# Nanobody design against a DUF2442 domain protein from Eggerthella

The surface that the binder covers is strongly acidic, with aspartates and glutamates spread around a small patch of exposed aromatic side chains. A binder here has two jobs: to answer the negative charge and to cover the greasy patch. The target is a DUF2442 domain-containing protein, and the binder is a nanobody (VHH). Both the complexes and the binding outcomes on this page are computed from models of target and binder together; nothing has been measured.

Target sequence: MRQELLENCLVVGPKPSEPHVVAVSAEDSRHLLLEYETGERKRFDASPWFKGEFFSRLGDAEYFQRVRVIDGGMAVGWPEGQDIGPEDLYDLGVPVQ

Starting nanobody: QVQLQESGGGLVQPGGSLRLSCSASGSTGSIRVMGWYRQALGKQRELVANISNKGRIYYIDSVKGRFTISRDNAKNMVYLQMNSLKPEDTAVYFCNAVVRRRRTGAINDEYWGQGTQVTVSS

Computed backbone of the complex, before any changes:
Amino acid sequence: MRQELLENCLVVGPKPSEPHVVAVSAEDSRHLLLEYETGERKRFDASPWFKGEFFSRLGDAEYFQRVRVIDGGMAVGWPEGQDIGPEDLYDLGVPVQ
Amino acid sequence: QVQLQESGGGLVQPGGSLRLSCSASGSTGSIRVMGWYRQALGKQRELVANISNKGRIYYIDSVKGRFTISRDNAKNMVYLQMNSLKPEDTAVYFCNAVVRRRRTGAINDEYWGQGTQVTVSS
């Protein structure tokens, strides 16, 4: 069951139970390859996040490559503090072999 | 809706110290990251330091060991302690906050303070 942030407040309720990410890499300048603790692998298009002064930094291909697993596998993130959370990664990631 | 107010800028000699403060008000529970950017005359605004709601901290290389970012959640405050200041640290310093506005998807709001001038000169 996913939690959602409602406009101007946090959603309170059961914590989402997505599996943890164990590995991440940049496939190209906009896609991530994700490996989950379950063995699932997903391809994730990060380019919708490339907006705003802080987040548009991800559109720099050299910087984008510096992604790593953070928060014990709940998210992926970049050195300056940009991150993408578990619901987005799992729900929007496309399964791959 | 998050409002940010900076304070603590001023004129200081090389080697001196300043402490910048940023007060956040409004819907502060949704803030994921707070930080400091700076803009020197004729240059693009650049990130200086960030701190996430989970306590992850980032500094640019030129300030590591001299600047310390910290967060007081009870007061909704973020601080930048700036030690061993150099003339190249002269800039307008802006507080920034990143807020997640919607459920799944890339909808973030980025809020900015008005800026506070830091001048390092003899």
């Amino acid at each position: 069951m996913r939690q959602e942030l409602l406009e101007n407040c946090l959603v309170v309720g059961p914590k989402p139970s997505e599996p943890h990410v164990v590995a991440v890499s940049a496939e190209d300048s906009r896609h991530l390859l994700l490996e989950y603790e379950t063995g699932e692998r997903k391809r994730f298009d990060a380019s919708p996040w490339f907006k705003g002064e802080f987040f548009s930094r991800l559109g720099d291909a050299e910087y984008f490559q510096r992604v790593r697993v953070i928060d014990g596998g709940m998210a992926v993130g970049w050195p300056e503090g940009q991150d993408i959370g578990p619901e987005d990664l799992y729900d929007l990631g496309v399964p791959v072999q | 809706q998050v409002q940010l107010q900076e304070s603590g800028g001023g004129l200081v000699q090389p080697g001196g110290s300043l402490r910048l403060s940023c007060s956040a008000s409004g819907s502060t529970g949704s803030i994921r990251v707070m930080g400091w950017y700076r803009q020197a005359l004729g240059k693009q605004r650049e990130l200086v330091a960030n701190i996430s709601n989970k306590g992850r901290i980032y500094y640019i290389d030129s300030v590591k060991g001299r600047f310390t970012i910290s967060r007081d959640n009870a007061k909704n405050m973020v601080y930048l302690q700036m030690n061993s200041l150099k003339p190249e640290d002269t800039a307008v310093y802006f507080c920034n906050a990143v807020v997640r506005r919607r459920r799944t998807g890339a909808i973030n709001d980025e809020y900015w303070g008005q800026g506070t001038q830091v001048t390092v000169s003899s």

Residues are numbered sequentially along each chain as shown, not by an antibody scheme.

On the target, helix residues P48, W49, F54 and F55 form the aromatic patch, with K51, G52 and E53 in the loop between them. D71, P79 and E80 sit in loops, D83 in a strand, and E87, D88 and L92 in another helix. In the starting nanobody, CDR1 places R32 in a salt bridge with D83. CDR2 places R56 against D71 and D83, and Y58 over P79 and E80. CDR3 lays V98 on F54 and F55, while the E110 side chain hydrogen-bonds to the target backbone at E53, F54 and F55.

Each design below changes one or two residues of the current lead, which at first is the starting nanobody. A design that improves on the lead replaces it.

## 1. T104->G

T104 is in CDR3, where its side chain packs against the target's D88 and L92. The replacement removes that side chain altogether.

This design is predicted to boost binding, and it becomes the current lead. G104 has no steady target contact, and the neighboring G105 loses its backbone hydrogen bond to D88. In exchange, the A106 backbone hydrogen-bonds to W49, and I107 takes over from A106 in packing on P48. Glycine is small and flexible, so it probably lets the loop settle differently against the helix.

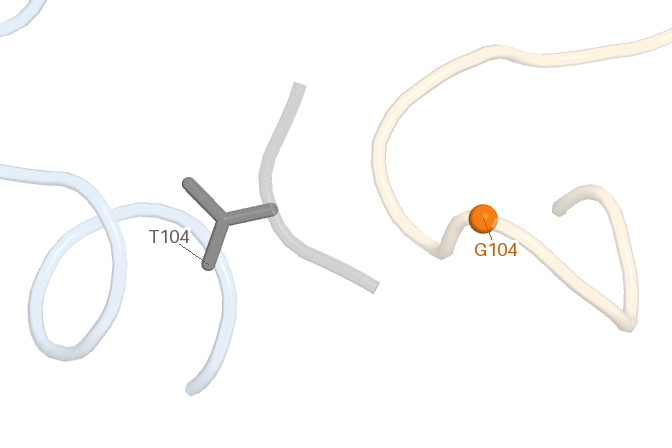
T104->G in the new pose, with the old binder laid over it; the old side chain is gray, the new residue orange, and no target residue is close enough to be drawn. Here and below, any dashes link polar atoms that lie close in one sampled model; the description keeps to bonds found in a majority of the models.

## 2. S30->G and K54->S

S30, in CDR1, has no steady contact with the target. K54, in CDR2, packs against D71. One replacement trims a residue that touches nothing; the other trades a long, positively charged side chain for a short, polar one.

The modelled interface improves, and both replacements are carried forward. G30 still touches nothing, while S54 now hydrogen-bonds to D71. A small polar side chain is a reasonable partner for an aspartate, but so is a lysine, so the contacts only partly explain the gain. The two changes were not separated.

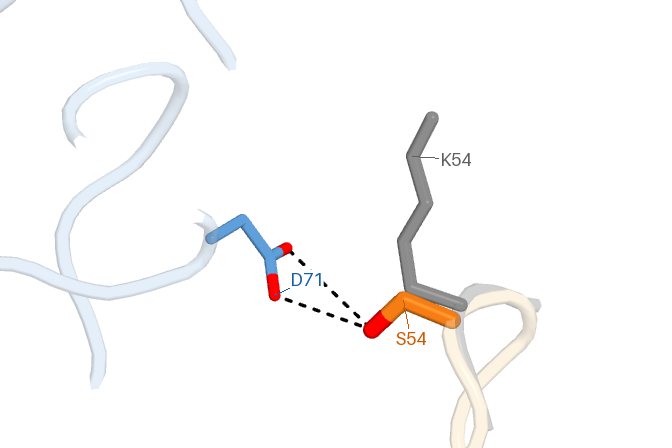
K54->S beside the target's D71.

## 3. Y58->R and R100->N

Y58, in CDR2, packs on P79 and E80. R100, in CDR3, packs on E87 and forms salt bridges with E87 and D88. This design puts a positive charge at 58 and removes one at 100.

It is expected to hurt binding badly, and the current lead stays. The model does not settle on a reliable placement for this variant, so its new contacts cannot be read. Losing the arginine that faces two acidic residues is a plausible cause, but the loss of the tyrosine ring may matter as much.

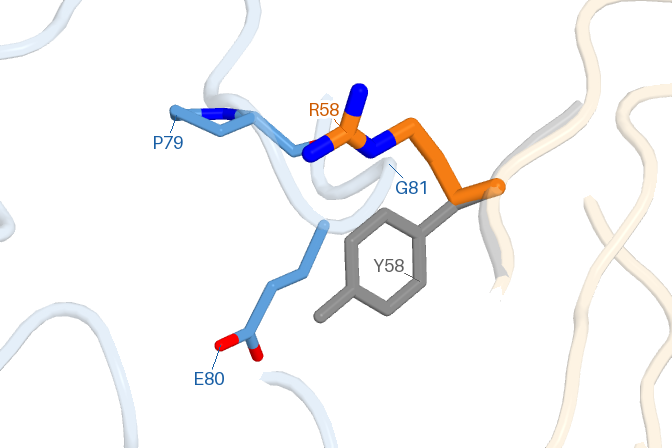
Y58->R, with the variant laid onto the earlier design's pose, near the target's P79, E80 and G81.

## 4. E110->M

E110 is in CDR3. It packs on G52, E53 and F54, and its side chain hydrogen-bonds to the backbone of E53, F54 and F55. Methionine is of similar length but carries no charge.

Binding is predicted to diminish sharply, so the lead is unchanged. M110 still packs on E53 and F54, but the whole pose shifts. V98 loses F55, and R100 gives up both E87 and its salt bridge with D88, which R102 picks up instead. The likely reason is that methionine cannot replace the hydrogen bonds the carboxylate makes to the target backbone.

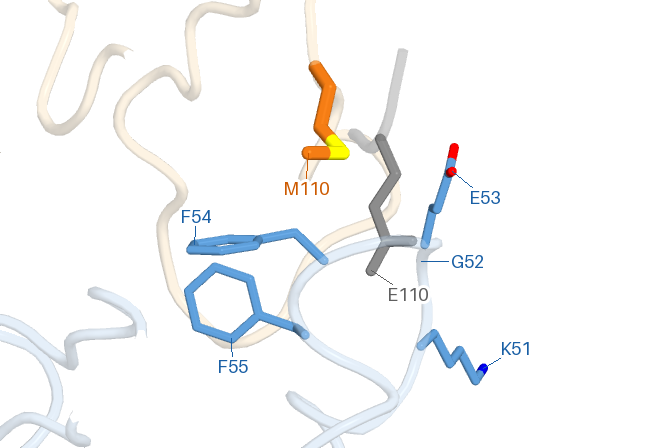
E110->M near the target's K51, G52, E53, F54 and F55.

## 5. V98->T

V98, in CDR3, packs on both F54 and F55. Threonine has nearly the same size and shape but swaps a methyl group for a hydroxyl.

The modelled interface deteriorates, clearly though not drastically, and the lead holds. T98 keeps its contact with F55 but loses the one with F54. A polar group is probably less at home against two phenylalanines.

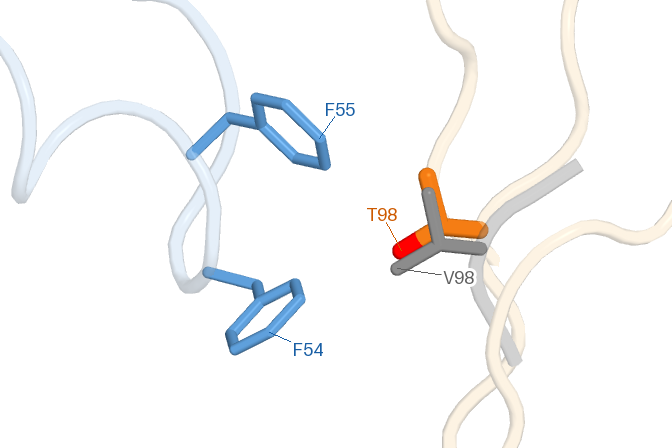
V98->T against the target's F54 and F55.

## 6. V33->I and I107->P

V33, in CDR1, sits at the edge of the interface, just reaching F54 and G81. I107, in CDR3, packs on P48. The first replacement adds a little hydrophobic bulk; the second brings in a rigid residue.

This pair is predicted to boost binding, and both replacements join the current lead. I33 remains marginal, now also grazing D83. P107 keeps the contact with P48, while R100 no longer packs on E87. Proline's stiffness may help hold the loop in its bound shape, but the contacts barely change and do not show which replacement matters.

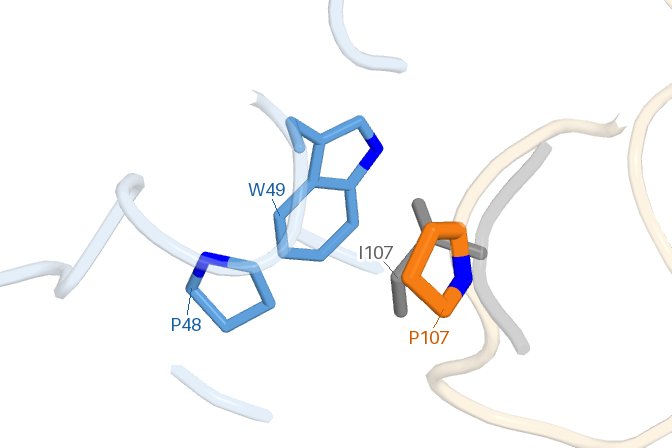
I107->P beside the target's P48 and W49.

## 7. R32->Y and Y58->N

R32, in CDR1, forms a salt bridge with D83, and Y58 packs on P79 and E80. The design exchanges a charged residue for an aromatic one and an aromatic residue for a small polar one.

A large loss of binding is predicted, and the lead stays. Y32 turns to F55, N58 keeps only E80, and the pose shifts. R56 no longer packs on I70 or D83, and R100 moves its salt bridge from D88 to D83. Tyrosine cannot supply the positive charge that D83 had from R32, which probably contributes, though N58 may share the blame.

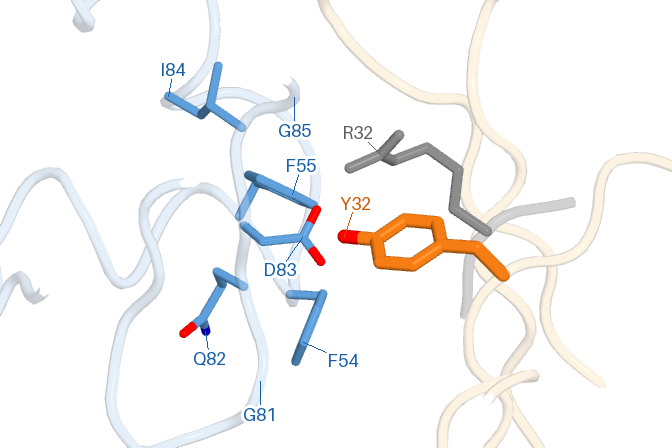
R32->Y near the target's F54, F55, G81, Q82, D83, I84 and G85.

## 8. N50->T and V98->I

N50, in CDR2, uses its side chain to hydrogen-bond to the backbone of E80. V98 packs on F54 and F55. Both replacements are modest in size.

Predicted binding is about the same, so neither is adopted. T50 keeps the hydrogen bond to the E80 backbone and adds packing on F54, and I98 covers the same two phenylalanines. Small gains elsewhere, such as Y37 on E53, come with the loss of R56 packing on D83. Both new residues can do the old ones' work, which fits the flat result.

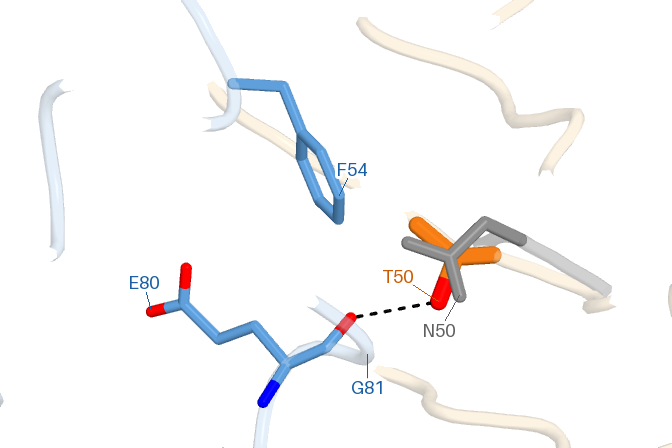
N50->T near the target's F54, E80 and G81.

## 9. I33->S and Y58->F

I33 lies at the rim of the interface by F54, G81 and D83; Y58 packs on P79 and E80. Here the first position becomes small and polar, and the second loses only its hydroxyl.

The modelled interface neither improves nor deteriorates noticeably, and the lead is kept. S33 only grazes F54, and F58 holds E80 but not P79. N50 loses its hydrogen bond to the E80 backbone and packs on F54 instead. The retained aromatic ring may explain why position 58 tolerates the change.

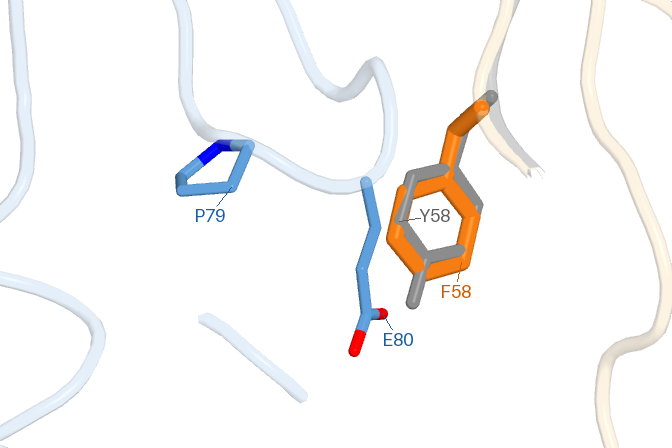
Y58->F near the target's P79 and E80.

## 10. S54->D and R56->Q

S54 hydrogen-bonds to D71. R56, its CDR2 neighbor, packs on I70, D71 and D83 and forms salt bridges with both aspartates. The design adds a negative charge and removes a positive one.

It is expected to hurt binding severely, and the lead remains. D54 sits close to D71 with the same charge, Q56 finds no steady contact, and R100 loses its salt bridge with D88. Both replacements make the local charge balance worse against an acidic surface, so their shares cannot be told apart.

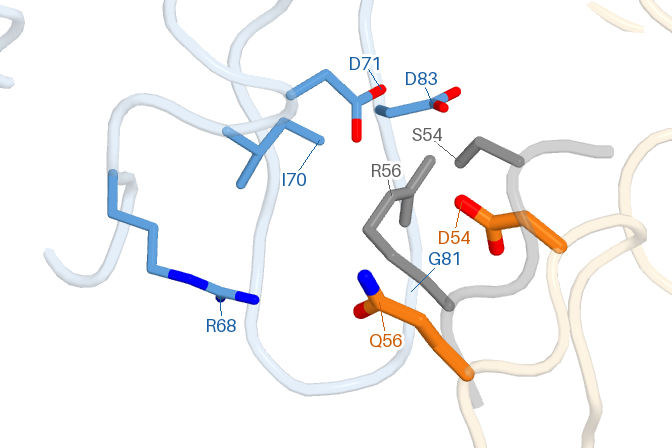
R56->Q and S54->D near the target's R68, I70, D71, G81 and D83.

## 11. A106->I

A106, in CDR3, makes only slight contact with W49 and D88. Isoleucine is much larger and more hydrophobic.

No real change in binding is predicted, and the alanine stays. I106 leaves W49 and D88 and just reaches K51. The extra bulk seems to find no pocket to fill.

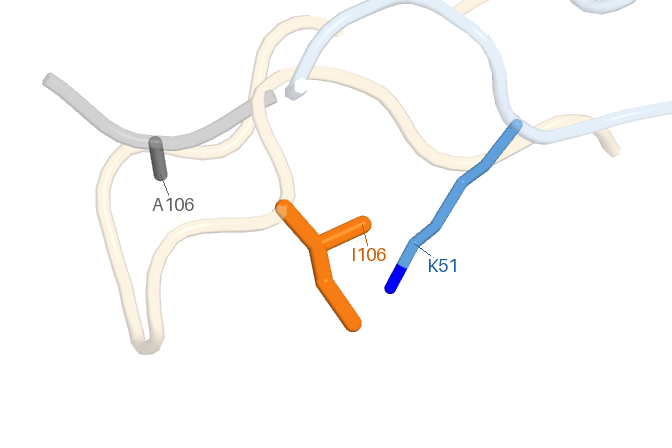
A106->I near the target's K51, with the old binder laid onto the new pose.

## 12. I33->V

This replacement restores the starting residue at position 33, within the current lead. I33 has only marginal contact with F54, G81 and D83.

The prediction is level with the lead, which keeps its isoleucine. V33 packs on F54, while R56 gives up its packing on D83. The two side chains are so alike that a flat result is unsurprising. It also hints that V33->I contributed little to the earlier paired gain.

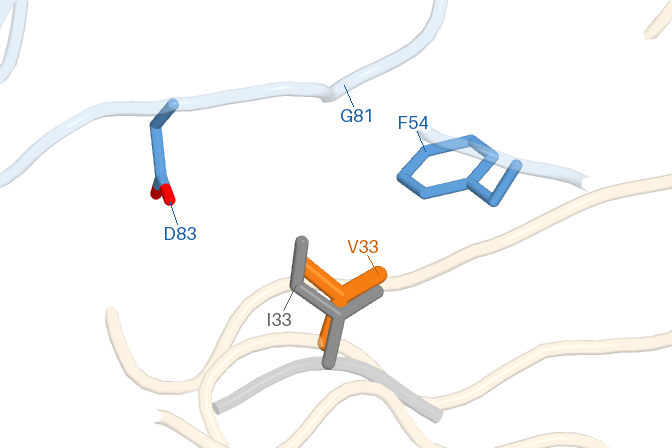
I33->V near the target's F54, G81 and D83.

## 13. R56->T and Y58->G

R56 packs on I70, D71 and D83, with salt bridges to the two aspartates; Y58 packs on P79 and E80. Both large CDR2 side chains are cut down, one to a short polar residue and the other to none.

Binding is predicted to fall steeply, and the lead stands. The modelled placement is too uncertain for new contacts to be read. The loss of a charge and a ring together is a likely cause, with no way to divide it.

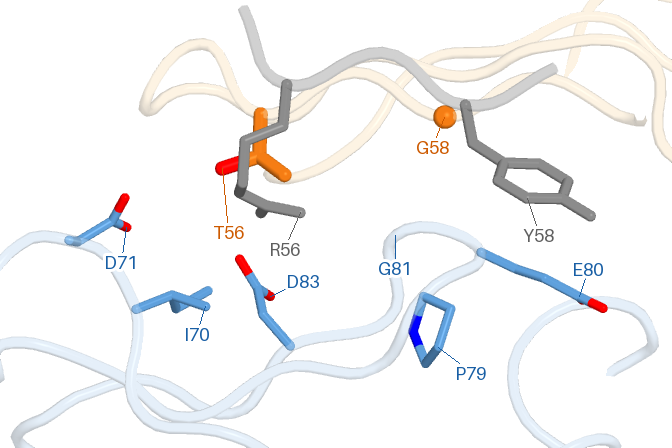
R56->T and Y58->G near the target's I70, D71, P79, E80, G81 and D83.

## 14. V98->I

V98 packs on F54 and F55, and this design tests isoleucine there on its own.

Predicted binding is essentially unchanged, so valine is retained. I98 rests on the same two phenylalanines, and E110 adds packing on E53. One more methylene keeps the surface hydrophobic, which probably explains the tolerance.

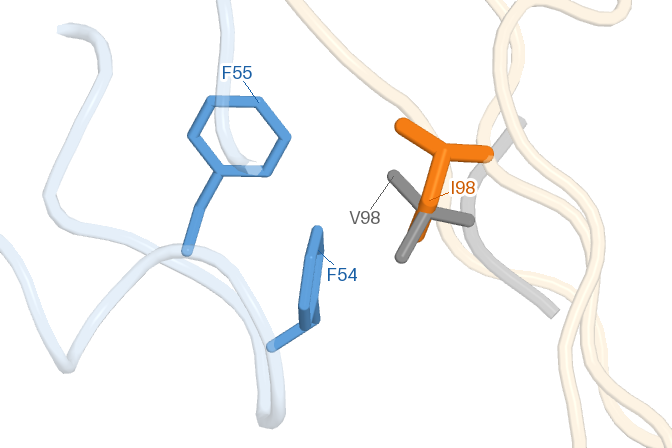
V98->I against the target's F54 and F55.

## 15. R56->Y and P107->V

R56 holds D71 and D83 through salt bridges and also packs on I70. P107 packs on P48. The design offers an aromatic ring in place of the arginine and a flexible hydrophobic residue in place of the proline.

The modelled interface deteriorates greatly, and the lead is unchanged. Y56 hydrogen-bonds through its side chain to the P79 backbone and packs on G81, but V107 hardly reaches P48, and R100 loses D88. New packing by I33, A106 and E110 does not make up for this. Tyrosine has no positive charge for the two aspartates, a probable factor, though the change at 107 may add to the loss.

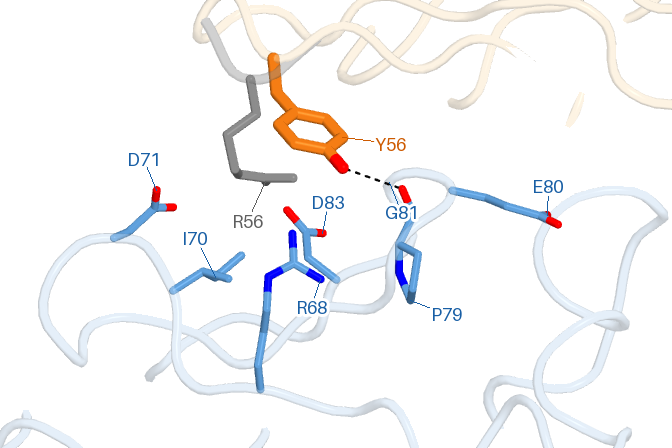
R56->Y near the target's R68, I70, D71, P79, E80, G81 and D83.

## 16. Y58->H and A106->T

Y58 packs on P79 and E80, and A106 has only slight contact with W49 and D88. Histidine is a smaller aromatic ring; threonine is slightly larger than alanine and polar.

Binding is predicted to stay about where it was, and neither replacement is adopted. H58 packs on E80 and its side chain hydrogen-bonds to the P79 backbone, while T106 makes no steady contact. Histidine apparently covers enough of what tyrosine does.

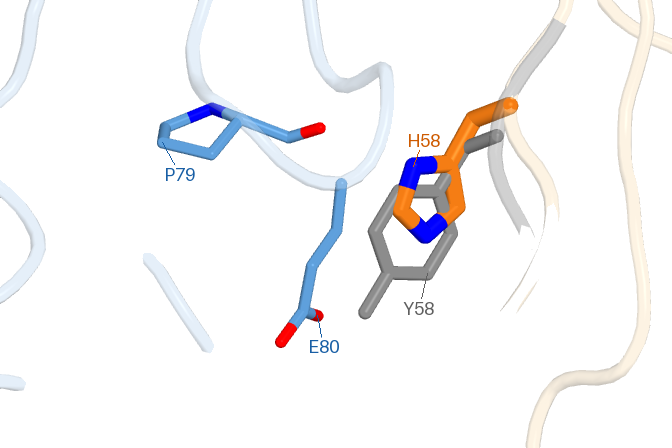
Y58->H near the target's P79 and E80.

## The best design

The best design is the lead set by the sixth design. It differs from the starting nanobody by S30->G, V33->I, K54->S, T104->G and I107->P, and its predicted binding is far better than the start's.

Final nanobody: QVQLQESGGGLVQPGGSLRLSCSASGSTGGIRIMGWYRQALGKQRELVANISNSGRIYYIDSVKGRFTISRDNAKNMVYLQMNSLKPEDTAVYFCNAVVRRRRGGAPNDEYWGQGTQVTVSS

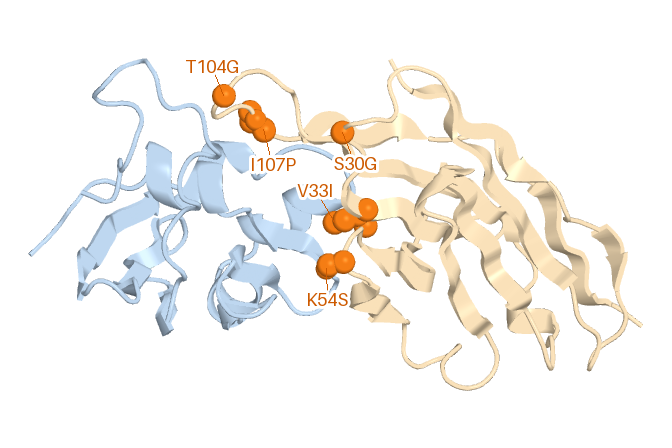
The whole final complex, with the target in pale blue, the binder in pale orange, and the side chains that differ from the start as orange spheres.

## What this target wants from a binder

The predictions favor positive charge facing the target's acidic residues. Position 56 is the most consistent case: glutamine, threonine and tyrosine each came with a large predicted loss, and none can replace arginine's salt bridges with D71 and D83. Each arrived with a second change, however, so the size of arginine's own share is unknown. R32, facing D83, and R100, facing D88, look valuable for the same reason, on the evidence of one paired design each. An added negative charge near D71 is best avoided.

Position 110 calls for a side chain that can hydrogen-bond to the target backbone from E53 to F55. Glutamate does this, and methionine, tested alone, is predicted to fail badly. Position 98 needs a hydrophobic side chain over F54 and F55: valine and isoleucine do equally well, while threonine is worse.

Position 58 appears to want an aromatic ring over P79 and E80. Phenylalanine and histidine hold level with tyrosine, whereas arginine, asparagine and glycine appear only in designs with large losses, always beside the loss of an arginine elsewhere.

Other positions are more forgiving. Position 33 accepts valine, isoleucine or serine, 106 gains nothing from bulk, and threonine can stand in for asparagine at 50. In CDR3, glycine at 104 is favored on its own evidence, and proline at 107 only as part of a pair. Neither gain comes with an obvious new side-chain contact, a reminder that loop shape may matter as much as the contacts themselves.